Designing a nanobody against a helix-turn-helix regulator

The binder covered a patch where two helices and a loop came together, mixing nonpolar side chains with exposed backbone and polar groups. This surface belonged to the target, a helix-turn-helix transcriptional regulator from Bacilli, and the binder was a nanobody. Every structure and binding effect here was computed, not measured.

Target sequence: MCCWLLIYDSIKEKLITHLEVIVLEIVNHVQHYRKQANLTQEKLAQLAHVSRKTINSLERGHYTPSLLLALQISKILNLDINVIFSIKE

Starting nanobody: EVQLQASGGGFVQPGGSLRLSCAASGAISSDSNPGWFRQAPGKEREFVSAINGGSITIHYYADSVKGRFTISRDNSKNTVYLQMNSLRAEDTATYYCAWREVRSGSRFYAYWGQGTQVTVSS

The two are predicted to dock like this:
């Protein structure tokens, strides 16, 4: 008798569900487009009313920005929010 | 209503060049943000380039095309251009022009062209 069991099917379904959630990541291109707009991290932070450390941490991918911050960056760069931020699969 | 007509696609060898044009019919302010996107078969549509209107013009390029592609516009003709140099096989795609409406605070491209095919192959 092969080792396939209802337990294996249940574990597989849970793993697939877990992997689907884990695979959803946010990729941001803030540094790339900030530089093309000729802005320093300091200037972007000033315009967005956050610290430079916040911009640096965002650009290094250490956290997901709030919706407000993402919309502020889109407005400051005058670039579509979906160009700057995307969901990576 | 804005209607977009993209043209200039074709077949070209690697290393070659093409120039795409996209003419918009209707009133488009100088503050509008035209852009180019592309989609290869079986892939998601991806950003290529955008140009912002207004008193200070900013040119944006995706990392994959920066240094090879140049976006420009002619406001008197309501036309945006994409000069594509040093073309590679991976640039093969349908290229779409799009226009973002600025006055409503929109952050999305609301107007899209039909696309023009670019094929880069030996």
């Amino acid at each position: 008798m092969c080792c396939w069991l209802l337990i294996y099917d249940s574990i597989k379904e849970k793993l697939i569900t877990h992997l689907e959630v884990i695979v959803l990541e946010i990729v941001n291109h803030v540094q790339h487009y900030r530089k093309q707009a000729n802005l320093t991290q300091e200037k972007l932070a000033q315009l967005a009313h956050v610290s430079r450390k916040t911009i640096n941490s965002l650009e290094r991918g250490h956290y997901t920005p709030s919706l407000l911050l993402a919309l502020q960056i889109s407005k400051i760069l005058n670039l579509d929010i979906n160009v700057i931020f995307s969901i990576k699969e | 209503e804005v209607q977009l007509q993209a043209s200039g696609g074709g077949f070209v060898q690697p290393g070659g060049s093409l120039r795409l044009s996209c003419a918009a019919s209707g009133a488009i302010s100088s503050d509008s943000n035209p852009g180019w996107f592309r989609q290869a078969p079986g892939k998601e549509r991806e950003f290529v380039s955008a140009i912002n209107g207004g008193s200070i013009t900013i040119h944006y390029y995706a990392d994959s095309v920066k240094g090879r592609f140049t976006i420009s516009r002619d406001n008197s003709k309501n036309t945006v251009y994409l000069q594509m140099n040093s073309l590679r096989a991976e640039d093969t795609a349908t290229y779409y022009c799009a226009w973002r409406e600025v006055r409503s605070g929109s952050r999305f491209y609301a107007y899209w062209g039909q696309g023009t095919q670019v094929t880069v192959s030996s």

Numbering is sequential along each chain, not by an antibody scheme. At the start, the binder's framework residue Tyr60 lay against target Tyr33, Gln36, Ala37, Leu77 and Leu79, while binder Phe47 met target Tyr33 and Val83. The nanobody's variable loops, CDR1, CDR2 and CDR3, gathered around the target loop from Asn78 to Asp80. Each variant carried swaps made in the parent, the best nanobody up to that point.

Variant 1. N52E and R107A changed CDR2 and CDR3. Binder Asn52 had hydrogen-bonded to the backbone of target Leu77 and Asn78, while Arg107 had grazed target Leu71, Lys75, Asp80 and Ile81. Predicted affinity decreased sharply. The model found no reliable binding position, possibly because glutamate cannot donate hydrogen bonds as asparagine does.

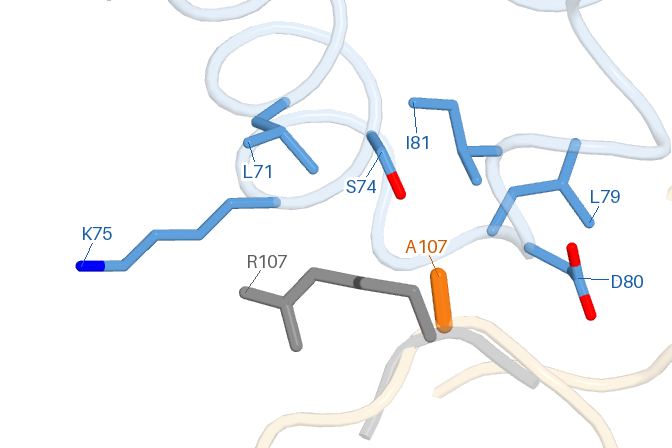
R107A overlaid on the parent's pose, with the old side chain gray, the new one orange and target residues, including Lys75 and Asp80, blue. Here and below, any dashes link polar atoms that lie close in one sampled model; the discussion ignores those that don't recur across predictions.

Variant 2. N52D and R107L replaced the same backbone-bonding asparagine and peripheral arginine. The variant was predicted to bind far worse and could not be placed with confidence. Aspartate keeps asparagine's size, so its charge or missing donor may have mattered, although the loss of arginine could also have contributed.

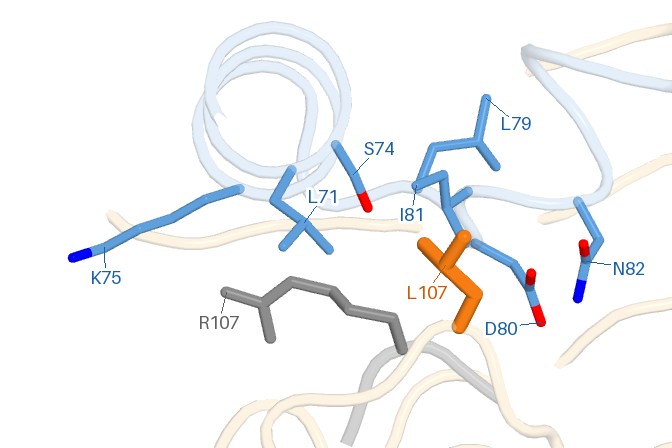
R107L overlaid on the parent's pose near target Leu71, Lys75 and Ile81.

Variant 3. I56V changed a CDR2 residue with no lasting target contact, and R100L replaced a CDR3 arginine that had hydrogen-bonded to the backbone and side chain of target Asn78. Predicted affinity was essentially unchanged, and the parent stayed. Leu100 rested against target Asn78 and Asp80. Binder Asn33 lost its bond to Asn78, but binder Arg107 gained one and Phe47 reached target Leu79, which may have compensated.

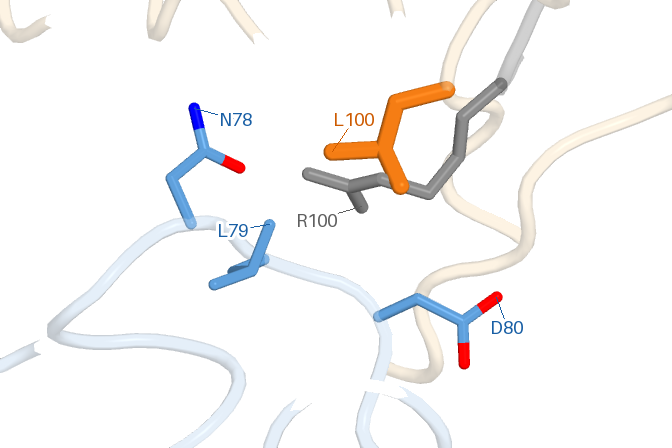
R100L beside target Asn78, Leu79 and Asp80.

Variant 4. N33W in CDR1 and N52F in CDR2 put aromatic rings in place of two asparagines that had bonded to target Asn78. Binding became much less likely, by the model. No dependable complex emerged, perhaps because the rings crowded the target loop and could not reproduce the amides' bonds.

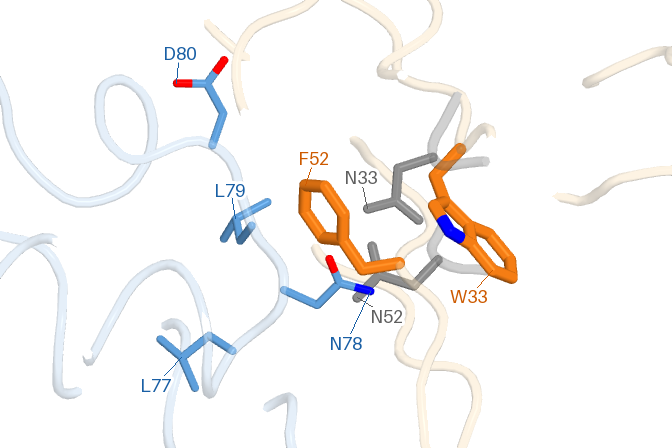
N52F and N33W overlaid on the parent's pose near target Leu77 and Asn78.

Variant 5. N33F replaced the CDR1 partner of target Asn78, alongside F108P and Y109F in CDR3. Phe108 had brushed target Asp80, Ile81 and Asn82, and Tyr109 had lain against Asp80. The swaps were predicted to weaken binding greatly, leaving the contacts uncertain. A lost hydrogen bond, a missing hydroxyl or a loop bent by proline could each have been responsible.

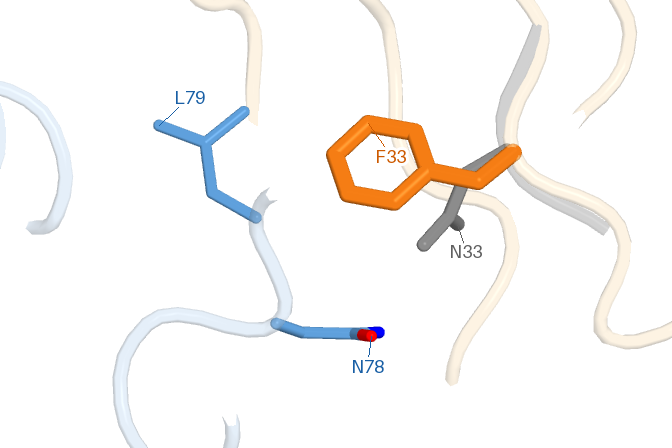
N33F overlaid on the parent's pose near target Asn78 and Leu79.

Variant 6. A50P and I58L in CDR2 accompanied F108L at the interface edge. Ala50 had just reached target Leu79, and Ile58 had sat against target Ala37. Predicted affinity decreased steeply, and no convincing pose remained. Proline may have distorted the strand entering CDR2, though its effect was not isolated.

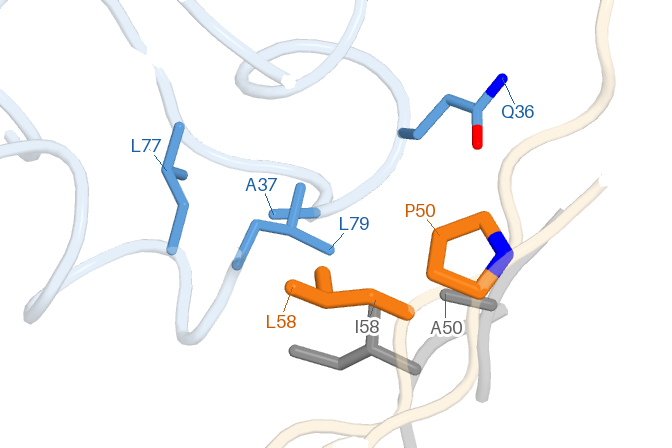
I58L and A50P with target Ala37, Leu77 and Leu79.

Variant 7. I58T and F108L changed the residue covering target Ala37 and the one skimming target Asp80 to Asn82. This variant was predicted to bind worse. Thr58 still met Ala37, and Leu108 remained marginal. Threonine's hydroxyl may have suited alanine's methyl group less well than a pure hydrocarbon did.

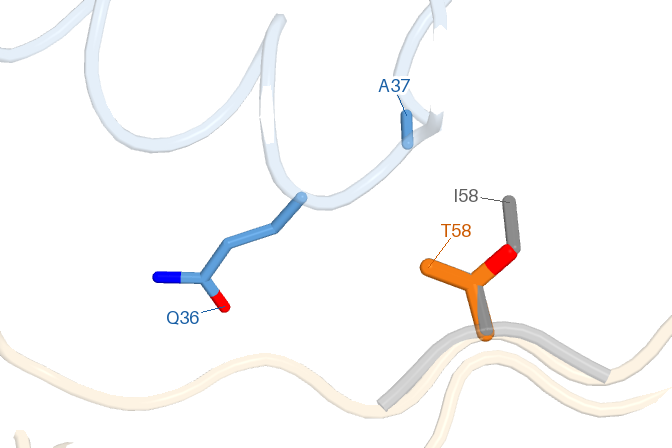
I58T beside target Gln36 and Ala37.

Variant 8. R100Y, R107L and F108E altered CDR3, where Arg100 had bonded to target Asn78 and the other two had lightly touched the region around target Ile81. Predicted affinity decreased. Tyr100 lay against target Asn78 and Leu79 without hydrogen bonds, Leu107 met Ile81, and Glu108 made no stable contact. Removing two positive charges and adding a negative one may have been unfavorable near target Asp80.

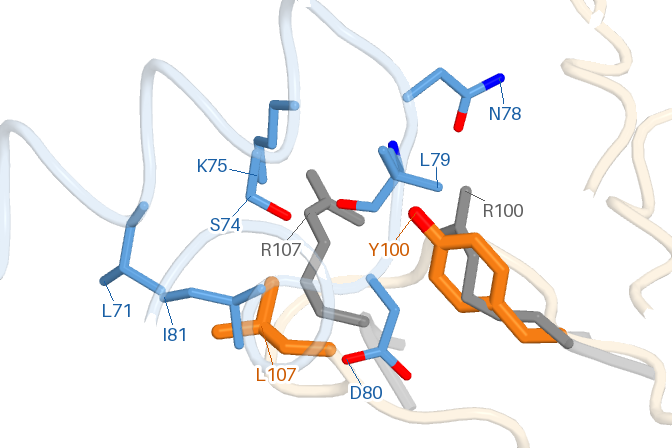
R100Y and R107L with target Asn78, Leu79 and Ile81.

Variant 9. N33D and N52D turned the CDR1 and CDR2 amides that had bonded to target Asn78 into acids. By the model, the variant was far less likely to bind, and its position was unresolved. Since the side chains barely changed shape, the likely cost was added negative charge and lost hydrogen-bond donors.

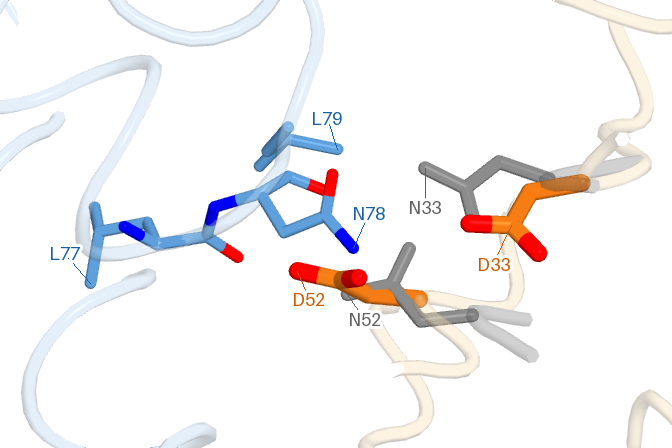
N52D and N33D overlaid on the parent's pose near target Leu77 and Asn78.

Variant 10. A50Y enlarged the residue that had grazed target Leu79, and R107N shortened the arginine near target Lys75. The pair was predicted to weaken binding severely. No trustworthy arrangement was found, and one plausible reason was a lack of room for tyrosine at position 50.

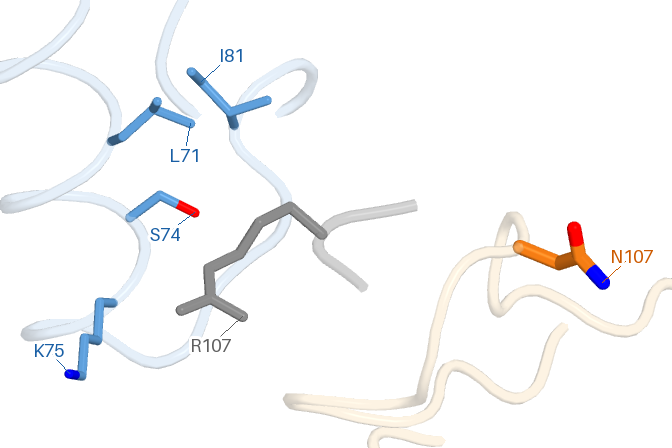
R107N overlaid on the parent's pose near target Lys75 and Ile81.

Variant 11. R107K exchanged the lightly touching arginine for another positive residue, and Y109Q replaced the ring that had rested on target Asp80. Predicted affinity decreased greatly. Neither new side chain held a contact, although binder Asn52 gained a bond to target Asn78. This suggested that the ring had helped to seat CDR3.

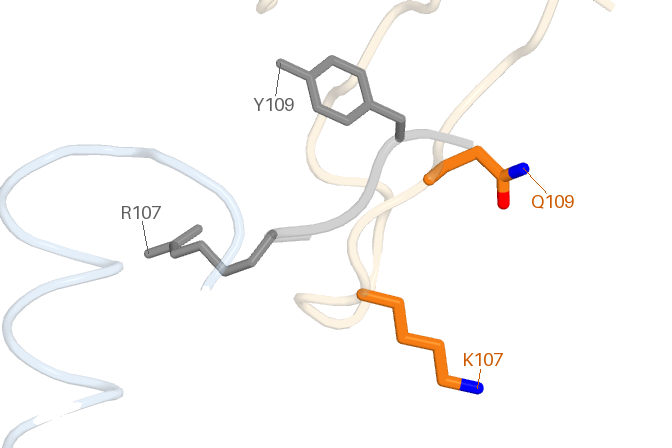
R107K and Y109Q, with the parent overlaid on the variant's pose and no target residue near enough to draw.

Variant 12. V102T and F108L changed CDR3, where Val102 had made no persistent contact and Phe108 had skimmed target Asp80, Ile81 and Asn82. The variant was predicted to bind better and became the parent. Thr102 stayed off the target, and Leu108 only brushed Asp80 and Asn82, so the contacts did not explain the gain. F108L had also appeared in variants 6 and 7, which cast suspicion on its companions there.

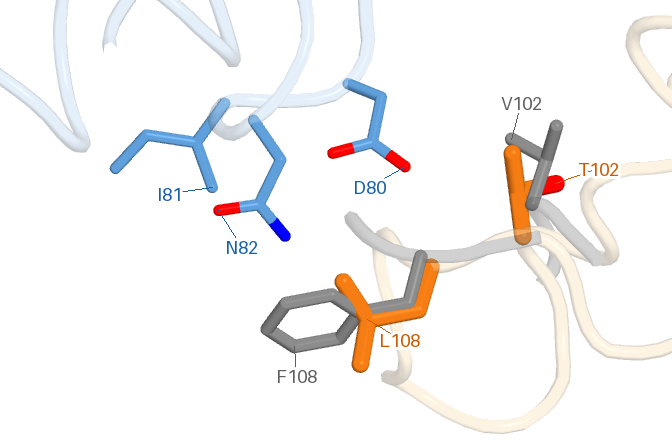
F108L and V102T with target Asp80, Ile81 and Asn82.

Variant 13. I58V trimmed the side chain on target Ala37. R100Q replaced an arginine that, in this parent, had bonded to target Asn78 and leaned on Leu79 and Asp80. Predicted affinity increased, and both swaps were carried forward. Val58 still covered Ala37, Gln100 kept the bond to Asn78's backbone, and binder Arg107 gained a bond to Asn78. Binder Asn33 lost its own, and Asp63 left target His32. The smaller glutamine may have let Arg107 approach the loop.

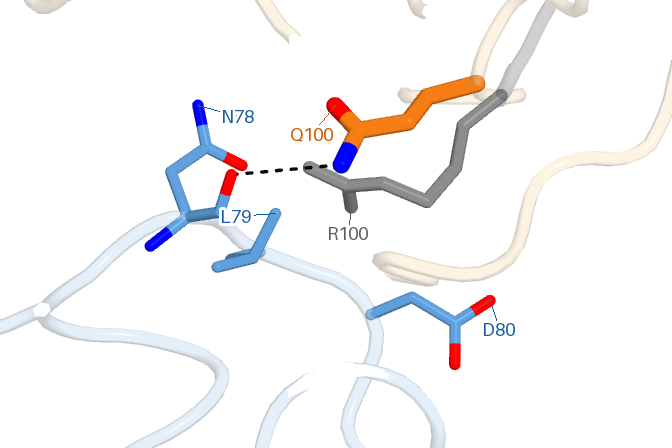
R100Q beside target Asn78, Leu79 and Asp80.

Variant 14. N52T, Q100N and R107Q changed three residues that had hydrogen-bonded to target Asn78. Asn52 had also bonded to target Leu77, and Arg107 had pressed against target Lys75. Together they were predicted to strengthen binding, giving a new parent. Thr52 lay against Asn78, Gln107 against Asn78 and Leu79, and Asn100 had no consistent contact. Binder Asn33 regained its bond to Asn78. A closer fit by smaller, neutral side chains may have outweighed the lost bonds.

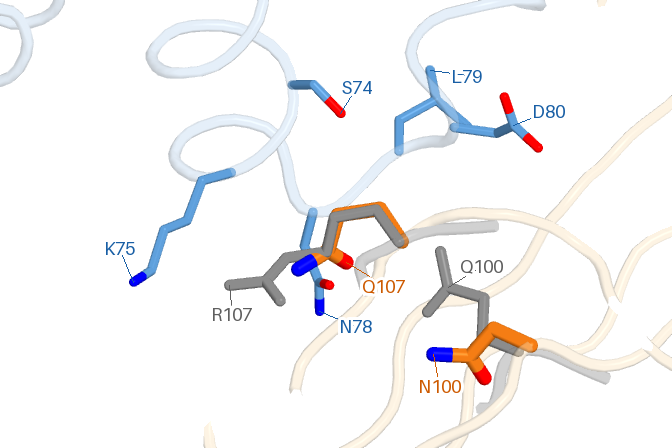
R107Q and Q100N with target Lys75, Asn78 and Leu79.

Variant 15. T52P, L108M and Y109T came together. Thr52 had met target Asn78, Leu108 had grazed target Asp80 to Asn82, and Tyr109 had both rested on Asp80 and bonded to it through the binder's backbone. The variant was predicted to bind much worse, with no credible pose. Proline may have strained CDR2, or threonine may have been too small to replace the ring.

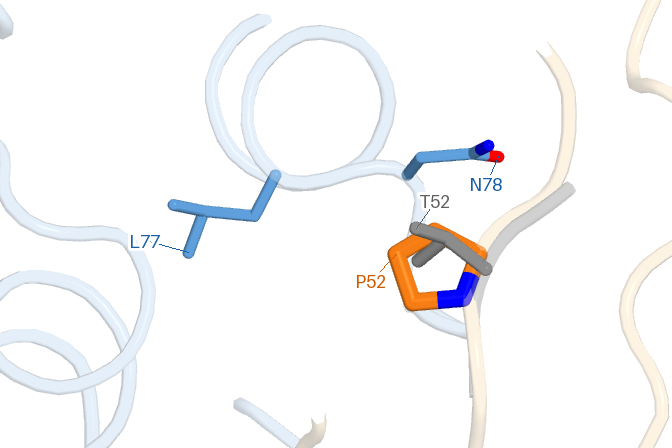
T52P beside target Leu77 and Asn78.

Variant 16. H59Q changed a CDR2 residue in faint contact with target Gln36, and Q107Y replaced the glutamine lying on target Asn78 and Leu79. The model made this variant less likely to bind. Gln59 remained marginal, while Tyr107 settled against target Lys75, suggesting that leaving the target loop carried a cost.

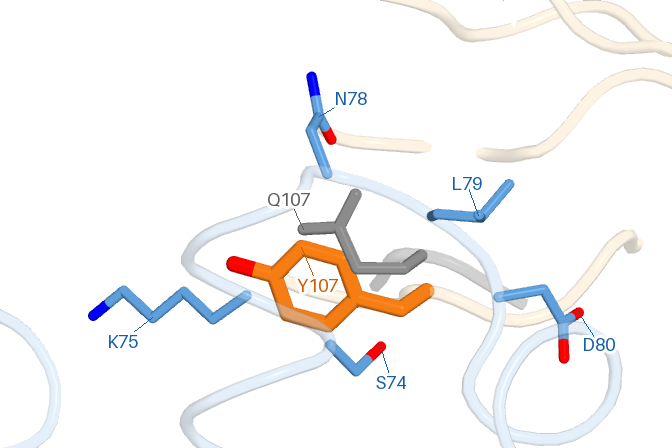
Q107Y with target Lys75, Asn78 and Leu79.

Variant 17. A50S and G53L changed two small CDR2 residues that had just reached target Leu79 and Asn78, respectively. A large decrease in predicted affinity followed. Ser50 still grazed Leu79, but Leu53 found no steady partner. Binder Asn33 touched Asn78 without its hydrogen bond, although Asp63 gained one to target His32. A hydroxyl beside leucine, or the loss of glycine's flexibility, may have disturbed the fit.

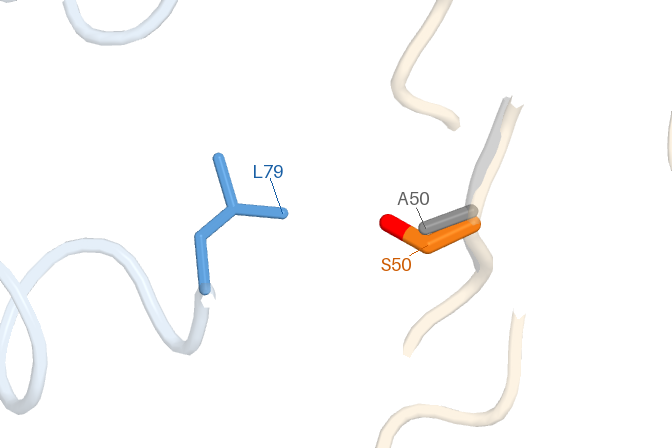
A50S beside target Leu79.

The best design was variant 14, which carried N52T, I58V, R100N, V102T, R107Q and F108L. It was predicted to bind far better than the start, with a confidently modelled interface.

Final nanobody: EVQLQASGGGFVQPGGSLRLSCAASGAISSDSNPGWFRQAPGKEREFVSAITGGSITVHYYADSVKGRFTISRDNSKNTVYLQMNSLRAEDTATYYCAWNETRSGSQLYAYWGQGTQVTVSS

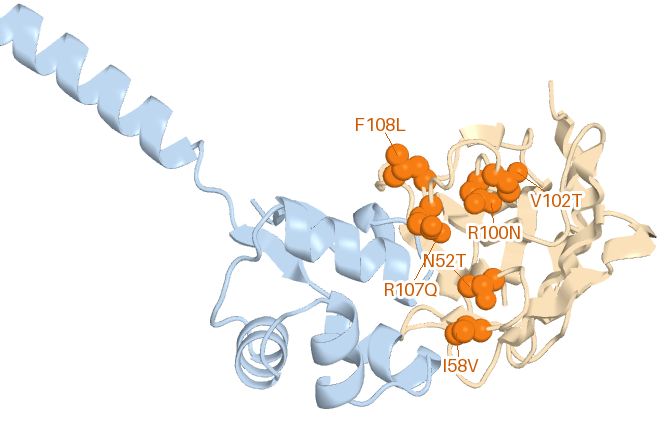
The whole final complex, with the target pale blue, the binder pale orange and side chains that differ from the start as orange spheres.

The predictions favored a binder with an aromatic framework against the target helices. Binder Tyr60 spanned the patch and bonded to the backbone of target Leu77, Phe37 and Phe47 covered target Val83, and the backbone of Tyr61 bonded to target His32 and Gln36. These positions were never swapped, so their importance was inferred from contacts alone.

Around target Asn78, the predictions favored modest, neutral, polar side chains: binder Asn33 as a hydrogen-bond partner, Thr52 and Gln107 for close contact, and a short amide at position 100, where arginine was dispensable. They also favored a branched hydrocarbon such as Val58 over target Ala37, Tyr109 against target Asp80, and the original small Ala50 and Gly53. They disfavored variants with acids or aromatic rings at 33 and 52, proline at 50, 52 or 108, or any tested replacement of Ala50 or Tyr109. Because every variant combined swaps, these preferences described combinations more securely than single residues.